# A minibinder against a NUDIX hydrolase

A valine on a surface helix lay at the centre of the binding site on this NUDIX hydrolase from Pseudomonadota, flanked by glutamates and by a strand patch of aromatic residues. All structures and binding effects described here were computed rather than measured, and may be mistaken.

Target sequence: MAGVEVDPQMKEISNVILMRDNKILLGLRSADRATFPGCWAVPGGHLEPGETAEEAALREMQEELGVSVGNLSVLEPIALEADNQSILFHMFTATQWQGGEPLIQNEEHSKIHWFSITEACVLENLALEGYRKCFSALTED

Starting binder, 82 residues: QLFPLGFTDEELLNFIKFRASEKSDISDEEVEESFEEILEEIREALADMTDASIEEVARRLHEVLDRQIERLEERRRARRAQ

Structure prediction before any mutation:
């Protein structure tokens, strides 16, 4: 190894698409956020040290929306390369949860909204363009 | 029908109402009254996009909707001026 081997610092994020009645839940990121302010995003957050992607997904759903997700289905991850950073978004869906109606629990999002999958695919201000392909695949039974 | 997006008329109407509420103070009723006109404009605007990416279709859809919302605002102003 040259004394400076580039081991990319990959940030890992878990996102959960809650699904109900052929709709998905997105959150509008608060206008004062450092990244993607005012964009619709799939709820989630960074993995903590020692967490699996699944563990982070479950924790974030409790923290952000107050729900305990019962099962996760794994989707293709979304990879983003920007400004010398690699970010891997672990994508999950969930159709069952406890804790009642998902409700914003912190200030990371200004609101949440249930979109049909077709609506979500065409939103103007999605945080990731890779979401469109991800969402469009959800119309398959 | 917006191929390949797959909107039902109901989904499309609800999406138009959503966008109008985000962009303006146009009421749901005003959108409903004009829905057939707006639908026709969307169909015409998207007619040549059979091979376009979903991103390009979304962009064109938003351009059309913004135009239509502006027309509804103009129509409202014209009624009040009478």
């Amino acid at each position: 190894m040259a004394g400076v081997e580039v081991d990319p610092q990959m940030k890992e994020i878990s996102n959960v698409i809650l699904m109900r009645d052929n709709k998905i839940l997105l959150g509008l990121r608060s206008a004062d956020r450092a990244t993607f302010p005012g964009c619709w995003a799939v709820p989630g957050g960074h993995l903590e040290p020692g967490e699996t992607a699944e563990e982070a997904a479950l924790r974030e759903m409790q923290e952000e929306l107050g729900v305990s997700v019962g099962n996760l289905s794994v989707l293709e991850p979304i990879a983003l390369e920007a400004d010398n950073q690699s970010i891997l978004f672990h994508m999950f869906t969930a159709t069952q949860w406890q804790g009642g109606e998902p409700l914003i629990q912190n200030e990371e999002h200004s609101k949440i909204h249930w979109f049909s999958i077709t609506e979500a695919c065409v939103l103007e201000n999605l945080a990731l363009e890779g979401y469109r392909k991800c969402f469009s695949a959800l119309t398959e039974d | 029908q917006l191929f390949p997006l797959g909107f039902t008329d109901e989904e499309l109407l609800n999406f138009i109402k959503f966008r109008a509420s985000e962009k303006s103070d146009i009421s749901d009723e005003e959108v409903e009254e004009s829905f057939e006109e707006i639908l026709e404009e969307i169909r015409e605007a998207l007619a040549d996009m059979t091979d376009a990416s979903i991103e390009e279709v979304a962009r064109r859809l938003h351009e059309v909707l913004d135009r239509q919302i502006e027309r509804l605002e103009e129509r409202r102003r014209a009624r009040r001026a009478q």

The binder met the target through an early loop and helices 1 and 3. Each mutant was made from, and compared with, the working design, the best obtained up to that point. Mutated residues always belong to the binder.

## Phe15 to Leu, Arg19 to Lys, His62 to Glu

In helix 1, Phe15 lay against target Glu119 and Val122, and Arg19 formed a salt bridge with Glu124. His62, in helix 3, hydrogen-bonded to the backbone of Val122 and Glu124 and touched Leu123. The mutant was predicted to bind far more weakly, and no reliable complex emerged. A carboxylate at 62 cannot donate hydrogen bonds and may have repelled Glu124.

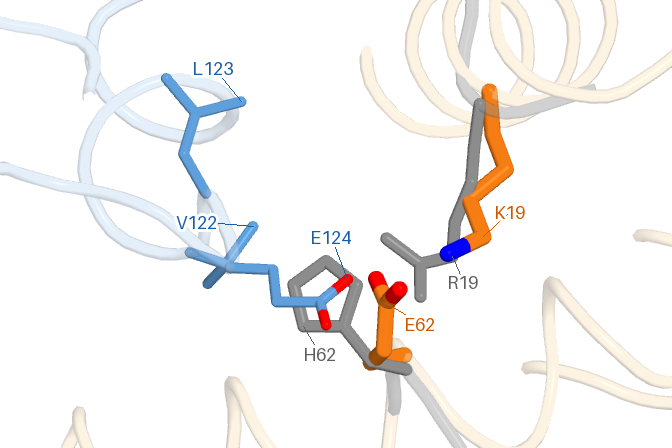
His62 to Glu and Arg19 to Lys near target Val122, Leu123 and Glu124, with old side chains gray, new ones orange and target residues blue. Throughout, dashed lines are the polar contacts of just the one model drawn; only those that persist from model to model count as bonds in the text.

## Arg19 to Tyr, His62 to Tyr

Both original residues engaged target Glu124. Their replacement was expected to reduce affinity sharply and left the binding mode uncertain. Tyrosine lacks arginine's charge and may have been too long at 62 to bond with the target backbone.

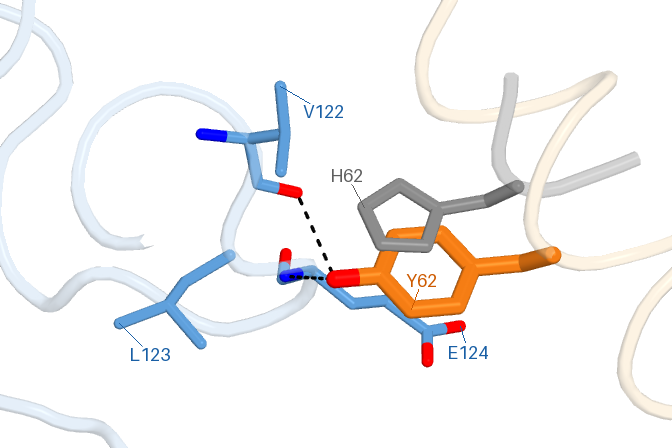
His62 to Tyr beside target Val122, Leu123 and Glu124.

## Phe7 to Met, Glu22 to Ala

Phe7, in the loop, covered target Thr118, Glu119 and Val122, while Glu22 in helix 1 had no lasting partner. A weaker binder was predicted. Met7 reached only Glu119, and binder Glu11, Phe18 and His62 each lost some contact, suggesting a looser overall fit.

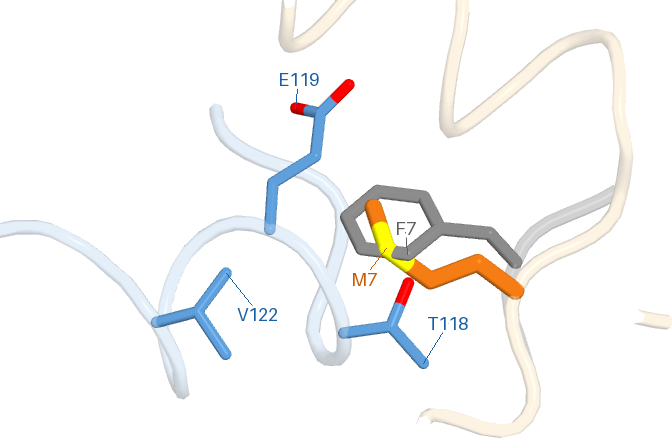
Phe7 to Met with target Thr118, Glu119 and Val122.

## Gly6 to Ser, Glu55 to Trp, His62 to Val

Loop residue Gly6 grazed target Thr118, Glu55 in helix 3 lay against Arg132 near the like-charged Glu129, and His62 bonded to the backbone. These mutations were predicted to weaken binding greatly. The complex could not be modelled convincingly; valine's lack of a side-chain donor and tryptophan's bulk were both plausible causes.

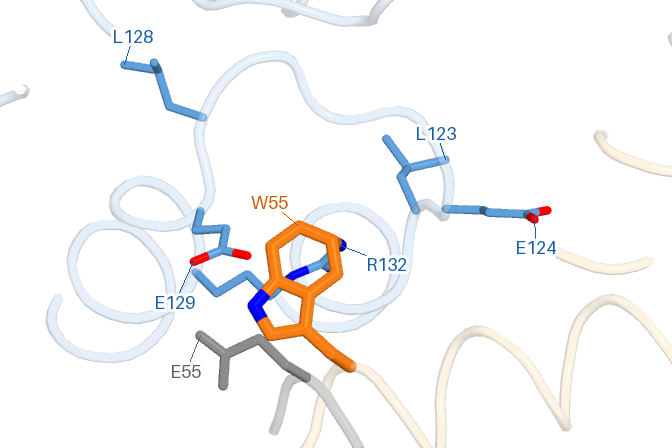
Glu55 to Trp among target Leu123, Glu124, Leu128, Glu129 and Arg132.

## Leu5 to Phe, Glu55 to Gln

Leu5, in the loop, touched target Val122, and Glu55 sat between Glu129 and Arg132. Predicted affinity was essentially unchanged, and the working design stayed. Phe5 still met Val122, and neutral Gln55 rested against Glu129. Any relief of repulsion may have been offset by losing the salt bridge from binder Lys23 to target Glu124.

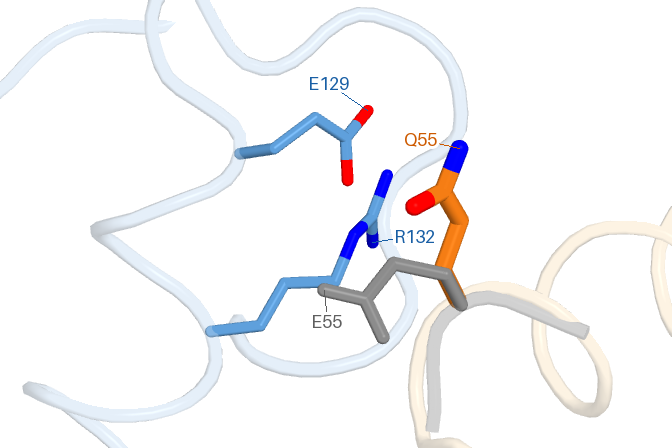
Glu55 to Gln near target Glu129 and Arg132.

## Phe18 to Leu, Glu55 to Asn

Phe18, in helix 1, nestled against target Trp40, His113 and Phe115, while Glu55 adjoined Arg132. This mutant was expected to be a much weaker binder. Asn55 hydrogen-bonded to Arg132, but Leu18 kept only Phe115, and binder Glu11 lost its bond to target Ser116. Leucine was probably too small to span the aromatic patch.

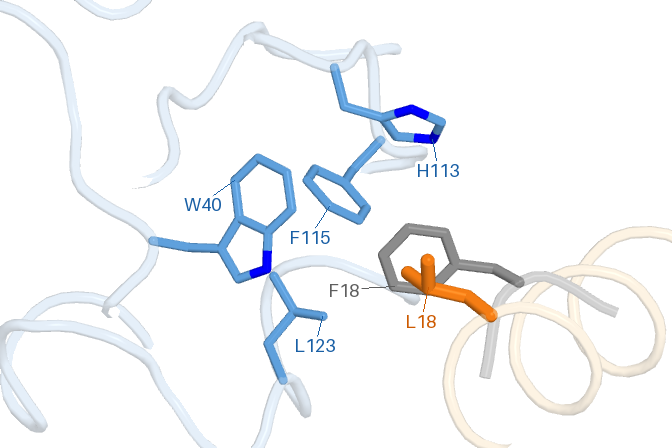
Phe18 to Leu facing target Trp40, His113, Phe115 and Leu123.

## Leu5 to Lys, Glu55 to Arg

These mutations put positive charges where Leu5 had touched target Val122 and Glu55 had approached Glu129. No appreciable change in binding was predicted, so neither was kept. Arg55 formed a salt bridge with Glu129, but Lys5 found no regular partner and the Lys23 bridge disappeared. Gains and losses may have cancelled.

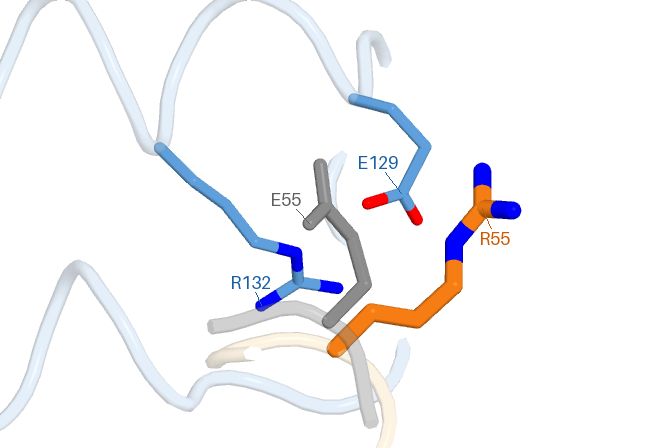
Glu55 to Arg beside target Glu129 and Arg132.

## Phe7 to Met, Glu55 to Leu, Ala58 to Val

Phe7 and the helix 3 residue Ala58 both contacted target Val122, and Glu55 contacted Arg132. Affinity was expected to stay about level, and the working design was retained. Met7 touched only Glu119, Leu55 skimmed Glu129, and Val58 held Val122. Binder Phe15 and Phe18 both reached target Leu123, perhaps compensating for contacts lost by Lys23 and Ile54.

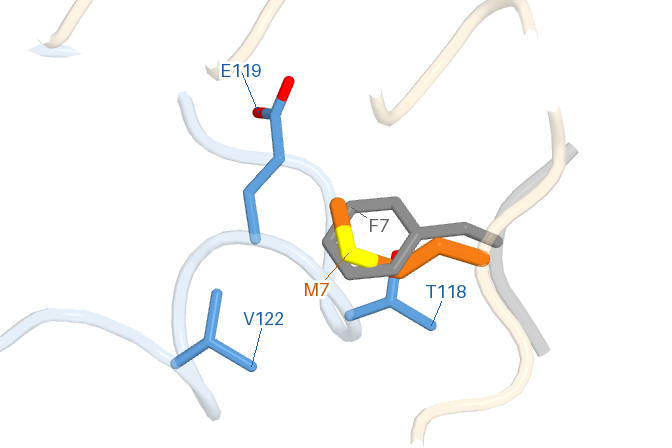
Phe7 to Met against target Thr118, Glu119 and Val122.

## Glu11 to Leu, Phe15 to Leu, Lys23 to Leu

Along helix 1, Glu11 hydrogen-bonded to target Ser116 and Thr118, Phe15 covered Val122, and Lys23 paired with Glu124. The leucines were predicted to weaken binding severely, with no dependable placement of the binder. Other mutants had lost the Lys23 bridge at little apparent cost, making Glu11 and Phe15 the likelier explanations.

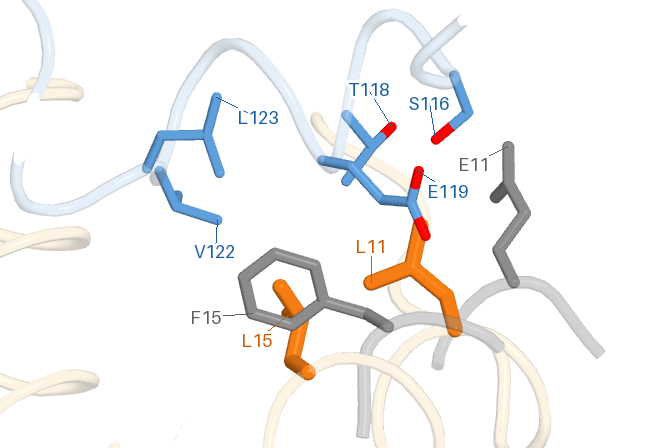
Glu11 to Leu and Phe15 to Leu near target Ser116, Thr118, Glu119, Val122 and Leu123.

## Phe7 to Met, Glu11 to Ile, Glu22 to Arg

Phe7 and Glu11 converged on target Thr118, whereas Glu22 had no consistent contact. A large drop in affinity was expected, and the arrangement of the chains was unresolved. Isoleucine cannot accept hydrogen bonds from the Ser116 and Thr118 hydroxyls, which may account for much of the loss.

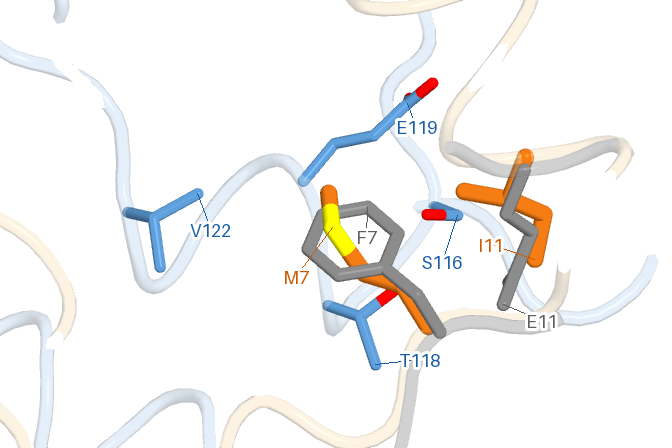
Glu11 to Ile and Phe7 to Met, overlaid on the working design's pose, with target Ser116, Thr118, Glu119 and Val122.

## Phe7 to Arg, Glu55 to Thr

Phe7 rested on the target's Val122 helix, and Glu55 on Arg132. The prediction was for far weaker binding, without a credible complex. Arginine may have been too polar to cover Val122, although β-branched threonine could also have disturbed helix 3.

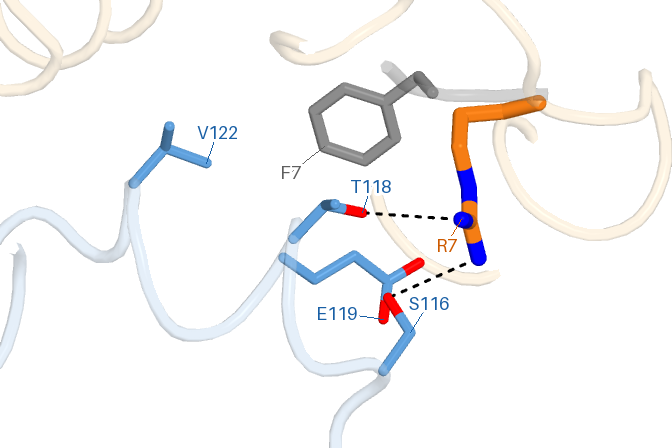
Phe7 to Arg near target Ser116, Thr118, Glu119 and Val122.

## Phe15 to Leu, Arg19 to Tyr

Phe15 spanned target Glu119 and Val122, and Arg19 neutralised Glu124. The pair was expected to reduce affinity. Leu15 kept only Val122, and Tyr19 touched Glu124 without a salt bridge. Both mutations had fared worse in combinations that also altered His62, which pointed to position 62 as a contributor to those larger losses.

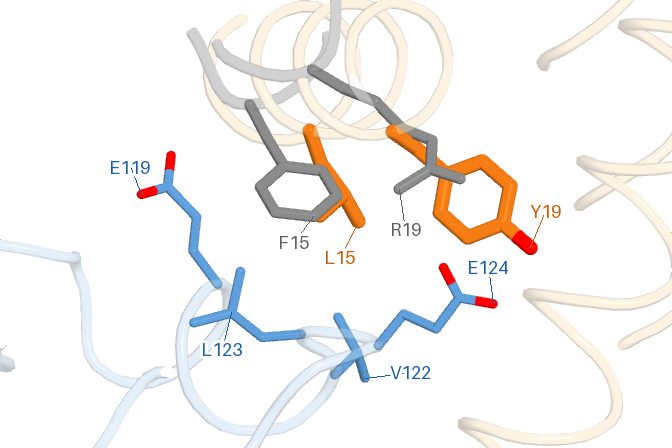
Phe15 to Leu and Arg19 to Tyr with target Glu119, Val122, Leu123 and Glu124.

## Phe7 to Ser, Phe15 to Tyr, His62 to Tyr

All three original residues surrounded target Val122. The mutant was predicted to be a far weaker binder and could not be positioned reliably. Serine probably exposed nonpolar surface, while either tyrosine may have crowded the interface.

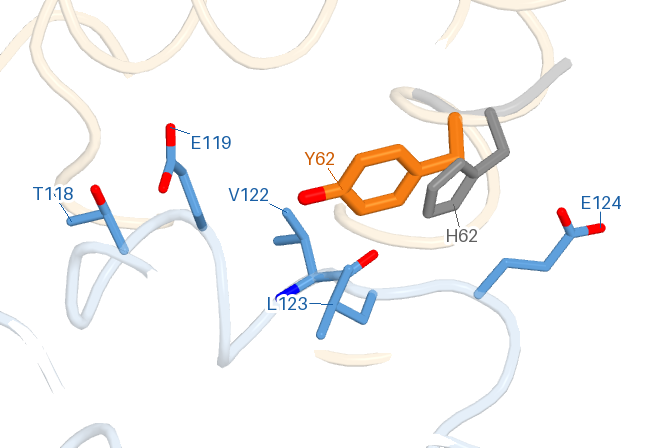
His62 to Tyr, superimposed on the working design's pose, with target Thr118, Glu119, Val122, Leu123 and Glu124.

## Phe7 to Met, Leu61 to Phe

Phe7 met target Val122 from the loop, and Leu61 met it from helix 3. Expected affinity fell steeply, and no trustworthy complex was obtained. Since Met7 had been tolerated in one combination, overfilling the space around Val122 with Phe61 was the likelier cause.

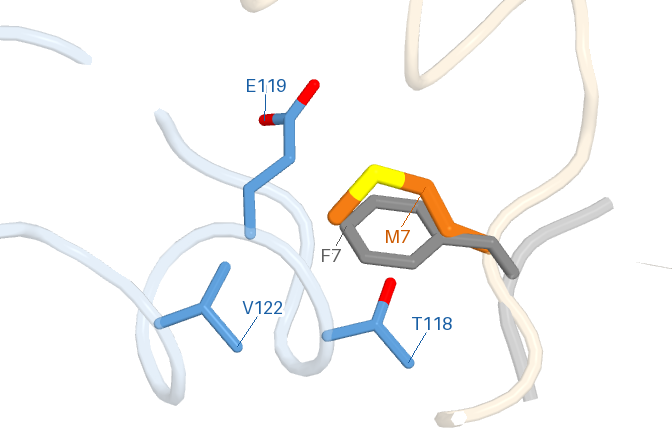
Phe7 to Met beside target Thr118, Glu119 and Val122.

## Leu5 to Phe, Thr50 to Glu, His62 to Asn

Leu5 touched target Val122, loop residue Thr50 had no persistent contact, and His62 bonded to the backbone of Val122 and Glu124. These mutations were predicted to strengthen binding, and all three entered the working design.

Asn62 kept the Val122 hydrogen bond and lay against Glu124, while binder Phe15 gained target Leu123. Phe5 only brushed Thr118, and Glu50 made no stable contact. A compact, neutral donor may have suited position 62, but its contribution was not isolated.

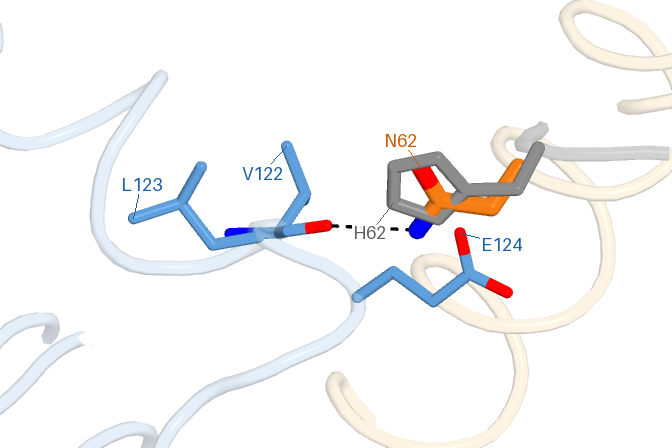
His62 to Asn next to target Val122, Leu123 and Glu124.

## Phe7 to Leu, Glu11 to Gln

In the new working design, Phe7 still covered target Thr118, Glu119 and Val122, and Glu11 bonded to Ser116. This mutant was expected to bind much more weakly. Leu7 retained only Thr118, and Gln11 lost the hydrogen bond, merely grazing Glu119. The result suggested that position 11 needed a carboxylate, though the smaller Leu7 may have contributed.

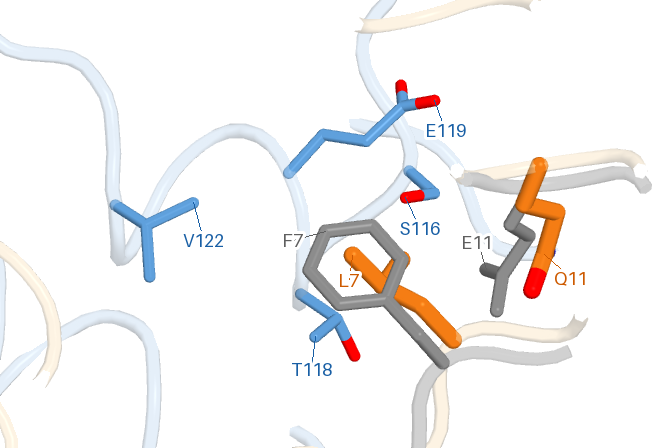
Phe7 to Leu and Glu11 to Gln with target Ser116, Thr118, Glu119 and Val122.

## Glu22 to Asn, Asn62 to Glu

Glu22 now formed a salt bridge with target Lys111, and Asn62 bonded to the Val122 backbone. The changes were predicted to weaken binding drastically, leaving the complex ill defined. Glu62 again placed negative charge near Glu124 and presumably removed the backbone bond.

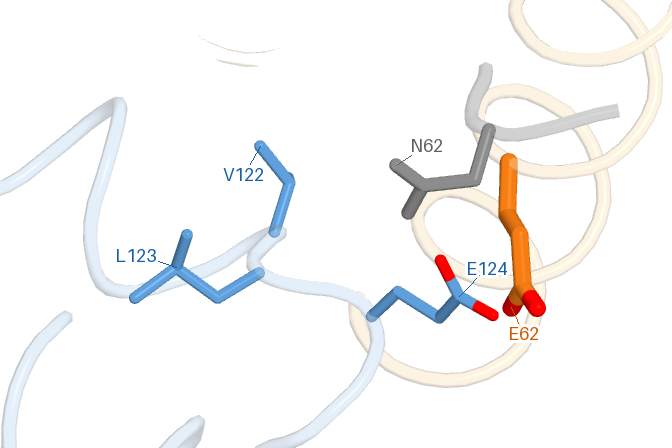
Asn62 to Glu near target Val122, Leu123 and Glu124.

## Ala58 to Ile, Asn62 to Arg

Ala58 and Asn62, a helical turn apart, both contacted target Val122. A much weaker binder was expected, and its placement was uncertain. Although arginine could complement Glu124, the two larger side chains may have held helix 3 away from the target.

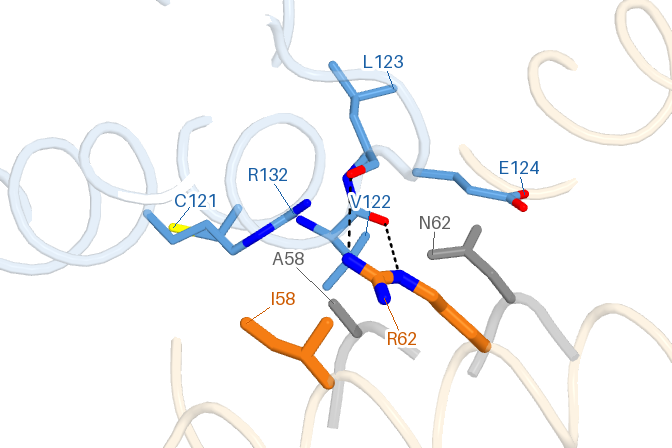
Asn62 to Arg and Ala58 to Ile among target Cys121, Val122, Leu123, Glu124 and Arg132.

## Phe7 to Met, Glu55 to Arg

Phe7 lay across target Thr118, Glu119 and Val122, while Glu55 remained close to Glu129. The mutations were expected to enhance affinity, and both were adopted.

Met7 contacted Thr118 and Glu119, and Arg55 lay against Glu129 without a salt bridge. Binder Glu11 regained its bond to target Thr118, while the Glu22 bridge was lost. Relieved repulsion and a better-seated Glu11 may have helped. Neither mutation had improved earlier combinations, so the benefit apparently depended on context.

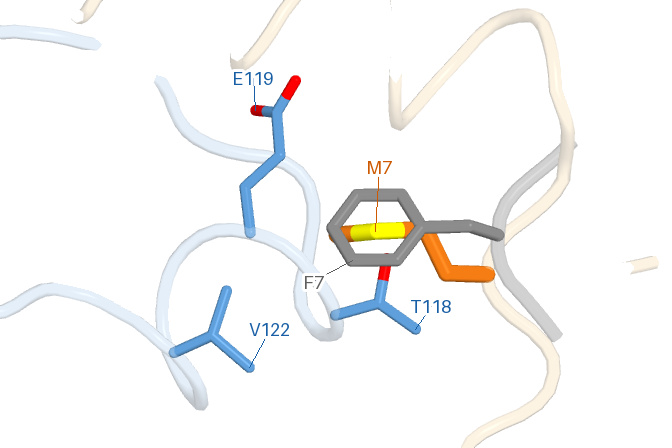
Phe7 to Met alongside target Thr118, Glu119 and Val122.

## The resulting design

The best design overall carried Leu5 to Phe, Phe7 to Met, Thr50 to Glu, Glu55 to Arg and His62 to Asn. Its interface was modelled with confidence, and it was predicted to bind far more strongly than the starting binder.

Final sequence: QLFPFGMTDEELLNFIKFRASEKSDISDEEVEESFEEILEEIREALADMEDASIREVARRLNEVLDRQIERLEERRRARRAQ

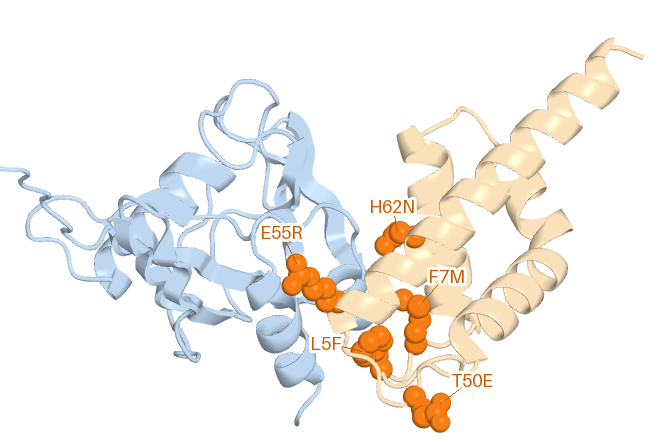
The final complex, with the target pale blue, the binder pale orange and side chains that differ from the start as orange spheres.

## What the target wants from a binder

The predictions favoured a close nonpolar enclosure of target Val122 by binder Phe15, Ala58 and Leu61, with Ile54 nearby against Cys121 and Arg132. They also favoured an aromatic ring at binder position 18 for the Trp40, His113 and Phe115 patch, and methionine or phenylalanine at 7 over Thr118 and Glu119.

The preferred polar groups were a carboxylate at binder position 11 for target Ser116 and Thr118, arginine at 19 for Glu124, and a compact hydrogen-bond donor at 62 for the Val122 backbone. Position 55 accepted several side chains, with arginine facing Glu129 in the best design.

The predictions argued against acidic, bulky or nonpolar residues at 62, loss of the carboxylate at 11, smaller side chains at 15 and 18, polar ones at 7, and large ones at 58 and 61. Because every mutant combined mutations, these preferences remain inferences.